# Substitutions in a minibinder against a DUF4391 domain-containing protein

The binder covers a surface of the DUF4391 domain-containing protein formed by helices, strands and their connecting loops, where aromatic and aliphatic side chains lie among lysines, asparagines and glutamate. All structures and binding outcomes described here come from computation rather than experiment.

Target sequence: MLLNLPETTIYGKKVPKQNFYENPSMTPALKRLFIDQVHSIVWQNKISPFTVNVGTGTYVSEIEIIHIQLNSYDLDKKVLQFIDKTIPYHILFLLEYRNEIQARISFKEESQKAGTFKIGTYYQTDWLSPSQFDLRLEGLSMDSVYENFVYQIAGDRLNFDTDAGKTEPETLKDAVILDGKRQKILNEIAALNNKIDKEKQFNRQTELFSQVKLKRKELEEL

Starting binder sequence: RRRSADSADTPESRAAVEAAIDEVVDHATDPRVVFDAYIRLVGRSGGNTRAILRFIDRLEALGASPDVFWLLLLAEGGDSDPEIRERLLAGIH

Structure prediction before any mutation:
Amino acid sequence: MLLNLPETTIYGKKVPKQNFYENPSMTPALKRLFIDQVHSIVWQNKISPFTVNVGTGTYVSEIEIIHIQLNSYDLDKKVLQFIDKTIPYHILFLLEYRNEIQARISFKEESQKAGTFKIGTYYQTDWLSPSQFDLRLEGLSMDSVYENFVYQIAGDRLNFDTDAGKTEPETLKDAVILDGKRQKILNEIAALNNKIDKEKQFNRQTELFSQVKLKRKELEEL
Amino acid sequence: RRRSADSADTPESRAAVEAAIDEVVDHATDPRVVFDAYIRLVGRSGGNTRAILRFIDRLEALGASPDVFWLLLLAEGGDSDPEIRERLLAGIH
Repeated sequence: MLLNLPETTIYGKKVPKQNFYENPSMTPALKRLFIDQVHSIVWQNKISPFTVNVGTGTYVSEIEIIHIQLNSYDLDKKVLQFIDKTIPYHILFLLEYRNEIQARISFKEESQKAGTFKIGTYYQTDWLSPSQFDLRLEGLSMDSVYENFVYQIAGDRLNFDTDAGKTEPETLKDAVILDGKRQKILNEIAALNNKIDKEKQFNRQTELFSQVKLKRKELEEL
Repeated sequence: RRRSADSADTPESRAAVEAAIDEVVDHATDPRVVFDAYIRLVGRSGGNTRAILRFIDRLEALGASPDVFWLLLLAEGGDSDPEIRERLLAGIH
């Protein structure tokens, strides 16, 4: 078993790709991505208070393990977003290609309209061999189990090394917000560095380098 | 603990599942509650066709949206009873 989950969680239902195509919101472009990138889909495990010994959650009722065999290492996130938007449970995706495994998960919150979800950034592990793949079901409630999966999959993105005097985020949501701010600044720095590499005028290079320095200070102060 | 989705098949456990199904089918007024109960209880009932059709009847009576029937189609997978599949496809359009 890829996750060493209790046998009581096994659901094991193959879901033909045709069943996803029956959704009224399926577009020709999205169908093309399923055809090209996805080999097979199995609803592998259902994690809930009825299948494992954990308490009910305030926000998370069940976690579904969806195992996707791919045709290559490539998977457009629009495929996962479609599944996450249309299934009203929290989902942990296990992707498999050539005997390597990658987990992907988004921070998913039910919106104010019941049964609709706000899908955040996808976090992912590296591609790992089965012997290196190690995700643990941990927590006293469904909320904690979900949060612990997110922390494990996100790795360094959400497990901040704290400098002396900095406060770590108190909640998963706050950690995700902080990560978003960090990623925005990092993307801006990368764009500036690319401009520096292409700029030939010394005065313009100096201006861009000063902007990088200010952005790096902003990043450190987060 | 192996019992929640794979309980021993006793008259008492079957009666409890059937009673839970009856409560939902007869009284729930929110299609999402009916759907959540289907997912929880059908896996425990071992795919009882009659029970599944009762949930579908209730969802139809409540005017459930096509996306609810689509979710049931996914939960049934590729080996569903043809009658169930046809009812779900009719709800999806």

The 93-residue binder sets helix 2 against target K46, F50 and Y89, and helix 4 against a patch that includes target V15, N19, F20, W43 and I87. The loop after helix 4 runs beside target K13 and K14, while helix 5 reaches target N19, E22 and P24. Each step modifies the baseline, the best design so far, and is compared with it.

## Helix 4 and the adjoining contacts

Step 1 is S4→V/L73→H/G78→D. Binder S4 has no stable target contact, L73 lies against target N19 and E22, and loop residue G78 forms a backbone hydrogen bond with target K14. Predicted affinity is lower, so the starting design remains the baseline. H73 hydrogen-bonds to target E22 and D78 adds contact with target K14 and P16, but binder W70 loses its hydrogen bond to the target N19 backbone. The new polar contact may not repay that disturbance, although no single substitution can be blamed.

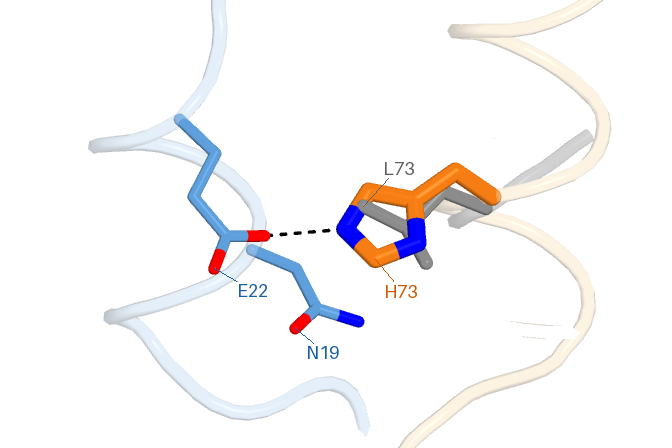
L73→H beside target N19 and E22, with the old side chain gray, the new one orange and target residues blue. Each close-up shows one of several predicted models, with close polar atoms joined by dashes; a bond that most other predictions lack is treated as absent in the text.

Step 2 introduces D36→E/I39→L/L74→P. In helix 2, D36 hydrogen-bonds to target Y89 and I39 touches target K46; in helix 4, L74 nestles among target V15, N19, F20, W43 and I87. The result is a large predicted loss, and the variant cannot be placed reliably on the target. Proline is the likeliest cause, since it disrupts helices and cannot fill leucine's space, but its effect is not isolated.

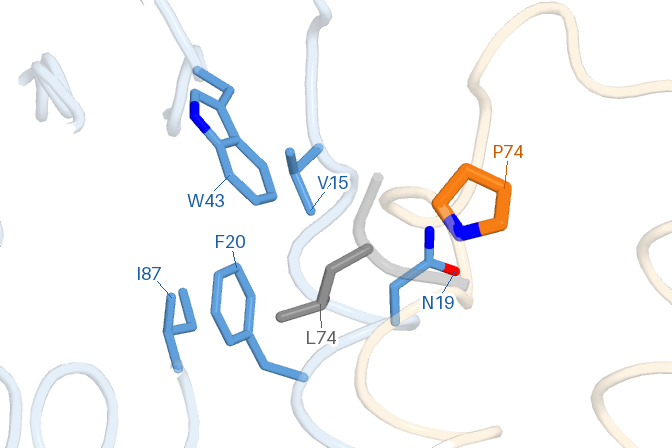
L74→P, with the variant overlaid on the earlier pose, among target V15, N19, F20, W43 and I87.

Step 3 pairs R1→S/A75→V. Binder R1 makes no lasting contact, and the backbone of A75 hydrogen-bonds to target Y11. Predicted affinity is essentially unchanged, and neither substitution is kept. V75 rests against target Y11 and W43, but the hydrogen bonds from binder positions 75 and 78 disappear while others form elsewhere. These exchanges may roughly cancel.

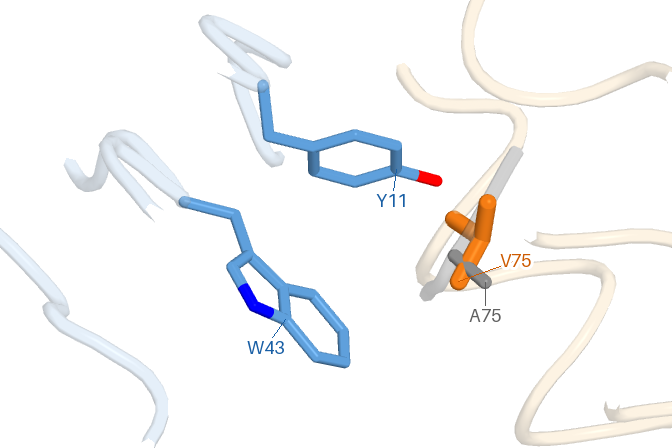
A75→V beside target Y11 and W43.

## Helix 2 near target K46

Step 4 makes the single substitution I39→M, at the helix 2 residue that touches target K46. Predicted affinity is higher, and M39 enters the baseline. The methionine now lies against target W43. Its longer, unbranched side chain probably reaches the indole ring more easily, and an aromatic face suits a nonpolar partner better than a lysine does.

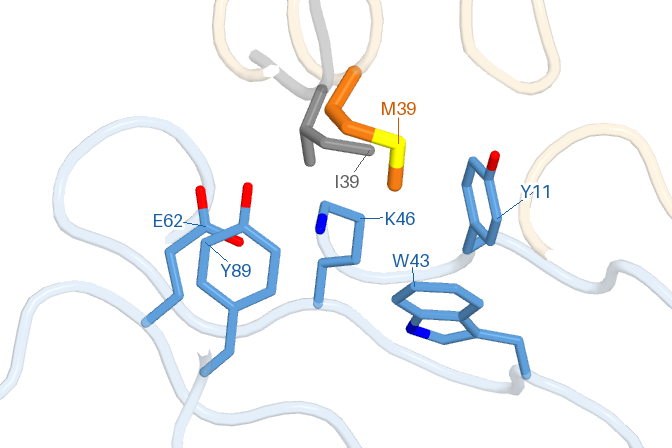
I39→M with target Y11, W43, K46, E62 and Y89.

Step 5 combines I21→A/G43→S. Binder I21, in helix 1, has no persistent target contact, and G43, in helix 2, only grazes target Y11. The pair gives a predicted loss and is dropped. S43 brushes target Y11 and K46, which does not explain the result. Shortening I21 could weaken the binder's own packing, but that remains conjecture.

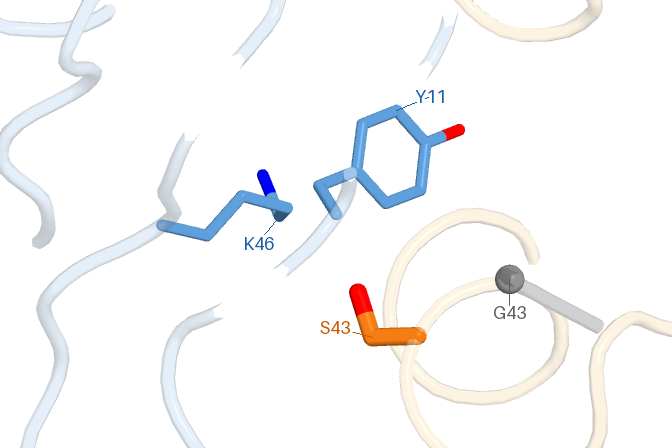
G43→S near target Y11 and K46.

## Helix 4 around target N19 and E22

Step 6 tests W70→S. This helix 4 tryptophan hydrogen-bonds to the backbone of target N19 and covers target F20, E22, N23, F82 and T86. There is no clear change in predicted affinity, and the baseline keeps W70. S70 scarcely reaches target N23 and P24, but binder L74 gains contact with target V15 and T86, and binder G77 forms a backbone hydrogen bond to target N19. Neighbouring residues appear to compensate for the missing ring.

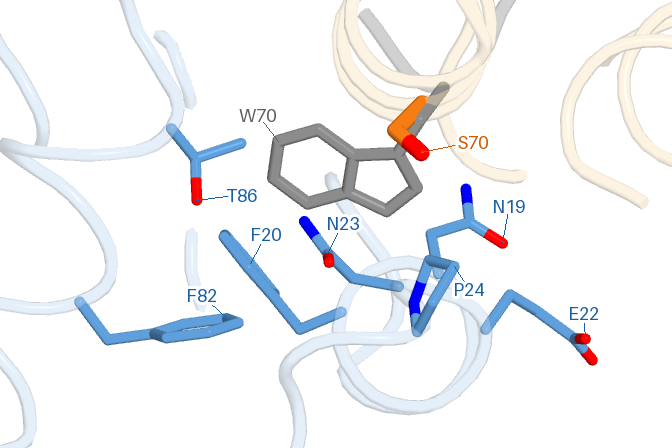
W70→S with target N19, F20, E22, N23, P24, F82 and T86.

In step 7, L73→M replaces a leucine that sits against target N19 and E22 and, in this baseline, hydrogen-bonds to N19 through its backbone. Predicted affinity is lower, so leucine stays. M73 touches the same target residues but lacks the hydrogen bond. Leucine's compact, branched shape may seat this turn of the helix better than a more flexible chain.

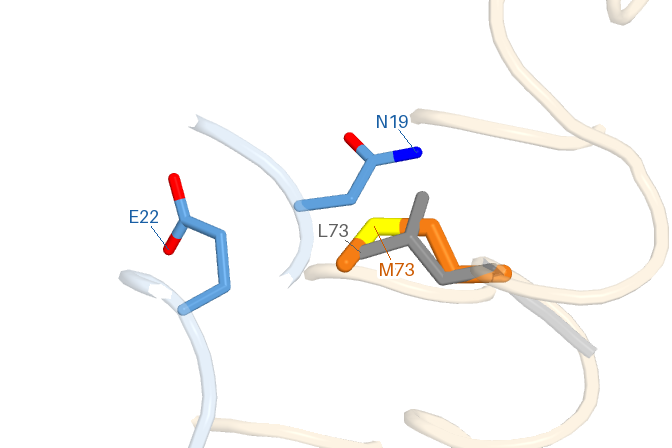
L73→M beside target N19 and E22.

Step 8 applies W70→D to the tryptophan spanning target N19, F20, E22, N23, F82 and T86. Predicted affinity is much lower, with no dependable binding arrangement, and the baseline stands. Because serine is tolerated here, losing the ring is an insufficient explanation. More likely, a carboxylate is unfavorable beside target E22 and costly to bury near the phenylalanines.

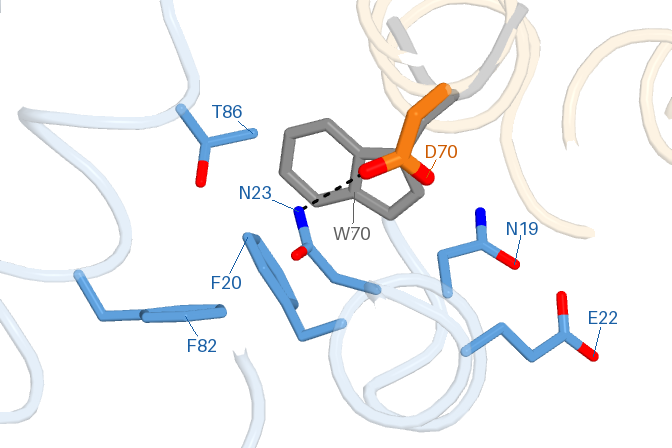
W70→D with target N19, F20, E22, N23, F82 and T86.

## Helix 4, its following loop and helix 2

Step 9 is L71→A/G78→A. Binder L71, in helix 4, leans on target I87 and P88, while G78 pairs with the backbone of target K14. A predicted loss follows, and the variant is set aside. A71 only skims target W43, T86 and P88, whereas A78 keeps the backbone bond and adds contact with target P16. Reduced packing at position 71 may matter in this background, but the two effects are not separated.

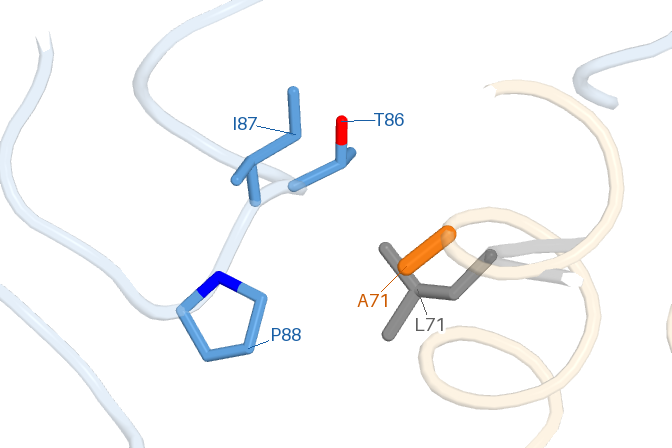
L71→A near target T86, I87 and P88.

Step 10 makes R44→K/L71→M. Binder R44, in helix 2, has marginal contact with target Y11, and L71 again meets target I87 and P88. Predicted affinity is lower, leaving the baseline as it is. M71 retains leucine's partners, K44 has no stable target contact, and binder W70 loses touch with target E22. These modest shifts identify no clear cause.

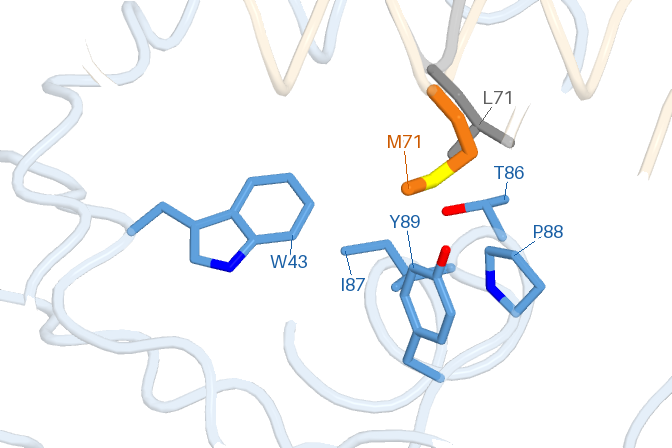
L71→M with target W43, T86, I87, P88 and Y89.

Step 11 alters helix 4 with W70→T/L73→Q/A75→I. W70 covers the patch around target F20, L73 meets target N19 and E22, and the A75 backbone bonds to target Y11. The predicted loss is large, and nothing is carried forward. T70 makes only faint contact, Q73 hydrogen-bonds to target E22, and I75 presses on target K13 and W43. The binder shifts, losing the bonds from G78 to target K14 and from R85 to target N19. Reshaping so much of this face at once probably spoils its fit.

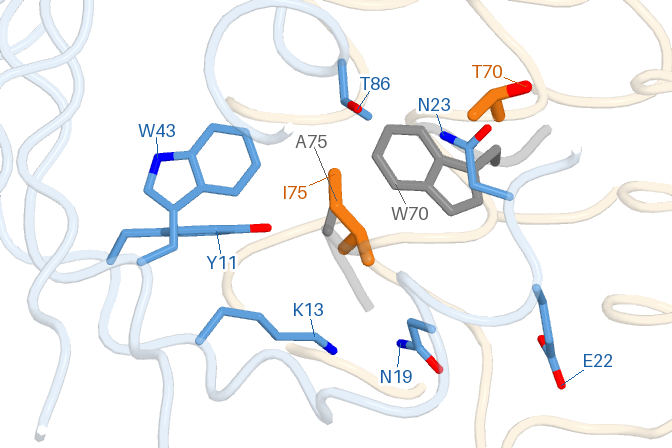
W70→T and A75→I with target Y11, K13, N19, E22, N23, W43 and T86.

Step 12 tests G78→P, at the loop glycine whose backbone bonds to target K14. Predicted affinity is lower, and glycine is retained. P78 touches target K14 and P16, but the hydrogen bond is gone. Proline lacks an amide hydrogen and restricts the backbone, either of which could prevent this pairing.

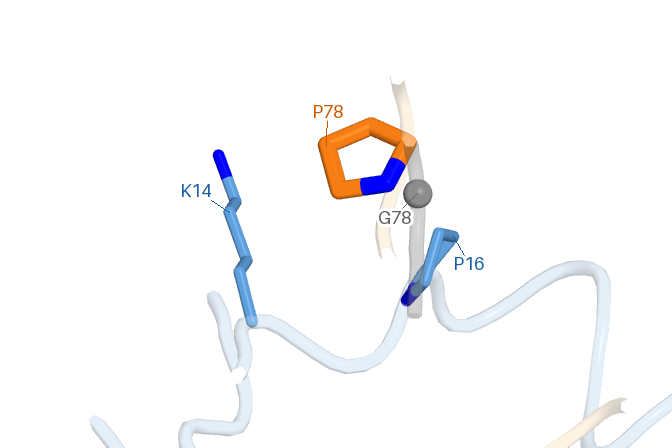
G78→P beside target K14 and P16.

Step 13 combines G43→S/L71→A/S80→V. Binder G43 grazes target Y11, L71 rests on target I87 and P88, and loop residue S80 has no lasting target contact. This combination yields a predicted gain and becomes the baseline. The new side chains touch the target lightly or, for V80, not consistently. Elsewhere, binder F35 meets target P88, D67 meets target T86, and L74 meets target V15. A smaller residue at 71 may let its neighbours settle closer. However, G43→S and L71→A each appear in an earlier predicted loss, and S80→V is never tested alone, so the gain belongs to the set.

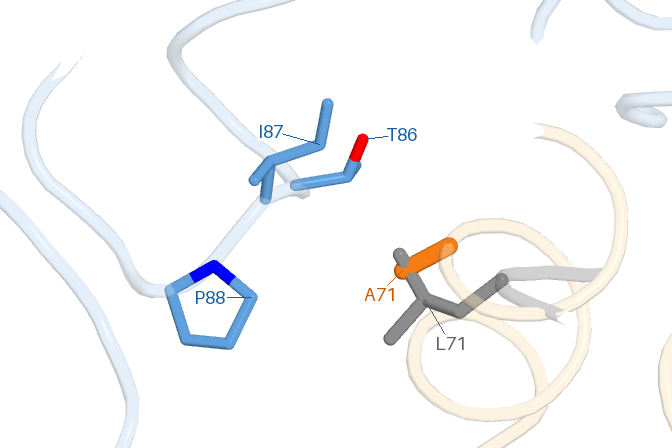
L71→A near target T86, I87 and P88.

## The surface around target Y11 and K14

Step 14 applies G78→A alone, at the residue paired with the target K14 backbone. Predicted affinity stays about level, so the substitution is not adopted. A78 preserves the hydrogen bond and touches target P16. The methyl group seems to fit without contributing much itself.

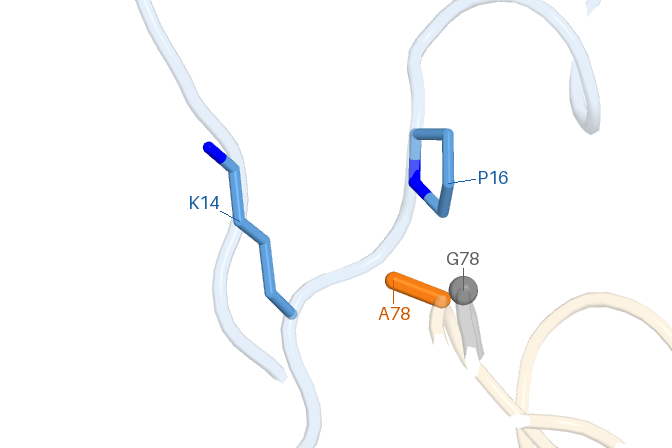
G78→A beside target K14 and P16.

Step 15 is V42→L/G78→A. Binder V42, in helix 2, contacts target Y11, and G78 bonds to the target K14 backbone. Predicted affinity is higher, and both substitutions join the baseline. L42 still lies against target Y11, and A78 behaves as in step 14. Since alanine alone is neutral on the same baseline, the gain points to V42→L, at least alongside A78. Leucine may cover the tyrosine ring better, and it favors a helix more than valine does.

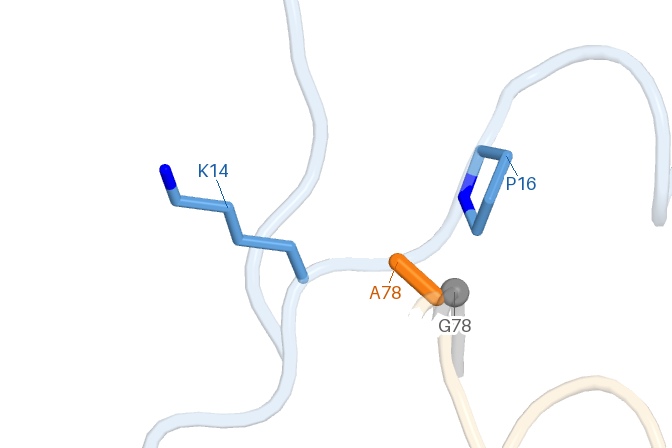
G78→A, made together with V42→L, beside target K14 and P16.

Step 16 introduces S43→E/E76→Q. Binder S43 lightly touches target Y11 and K46, and E76, in helix 4, brushes target Y11 and K13. The prediction shows neither gain nor loss, and the baseline is unchanged. Q76 barely reaches target K13. E43 contacts target Y11 and forms a salt bridge with target K46, but also approaches target E62. Binder R40 has the converse arrangement, attracted to E62 and close to K46. Attraction and repulsion probably offset one another.

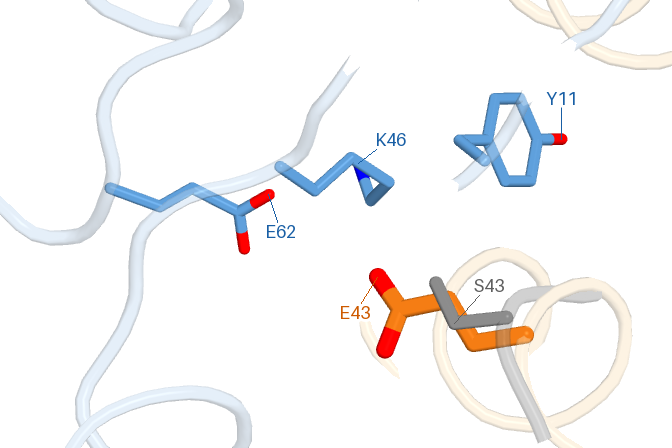
S43→E with target Y11, K46 and E62.

Step 17 makes L74→K, at the leucine lodged among target V15, N19, F20 and I87. Predicted affinity is much lower, and the substitution is rejected. The binder adopts a different pose, in which the K74 backbone hydrogen-bonds to target S210. The original, largely nonpolar pocket probably cannot accommodate a buried charge.

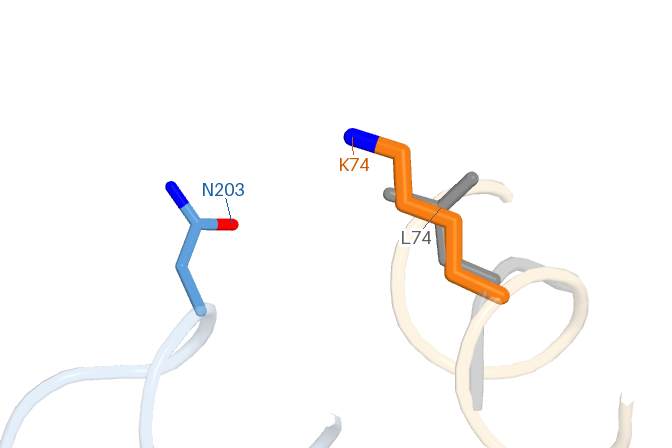
L74→K, with the previous binder overlaid on the new pose, near target N203.

## The complete interface

The best design is that of step 15, carrying I39→M/V42→L/G43→S/L71→A/G78→A/S80→V. Its predicted affinity is much higher than that of the starting design, and its interface is modelled with confidence.

Final binder sequence: RRRSADSADTPESRAAVEAAIDEVVDHATDPRVVFDAYMRLLSRSGGNTRAILRFIDRLEALGASPDVFWALLLAEGADVDPEIRERLLAGIH

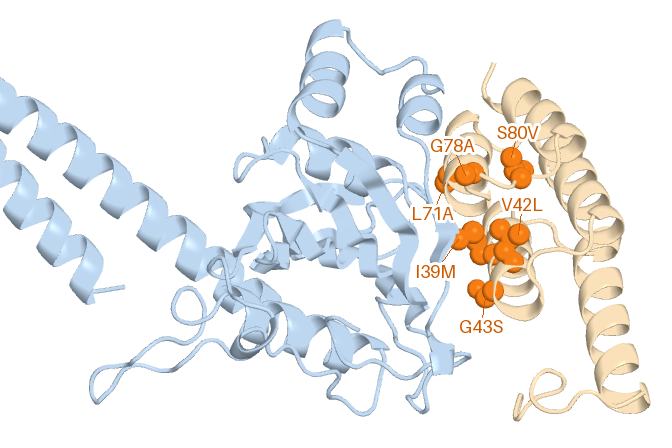
The final complex, with the target pale blue, the binder pale orange and side chains that differ from the start shown as orange spheres.

The predictions favor nonpolar packing at the center of this surface: binder L74 against target V15, F20 and I87, a flexible methionine at 39 against target W43 and Y89, and leucines at 42 and 73 against target Y11 and the N19 and E22 pair, respectively. Binder position 70 accepts tryptophan or serine, and position 78 accepts glycine or alanine, both of which preserve the backbone bond to target K14. Alanine at 71 is favored only in combination with S43 and V80.

Around this center, binder R32, F35 and D36 engage the target loop containing P88 and Y89, R40 lies on target F50, and R85, L89 and I92 cover target N19, E22 and P24. These positions persist in the final model, although none is tested alone.

The predictions disfavor lysine and probably proline at binder position 74, aspartate at 70, methionine at 73 and proline at 78. New polar contacts to target E22 or K46 bring no predicted gain in the combinations tried, so the better-supported approach is to refine nonpolar fit while preserving the backbone hydrogen bonds.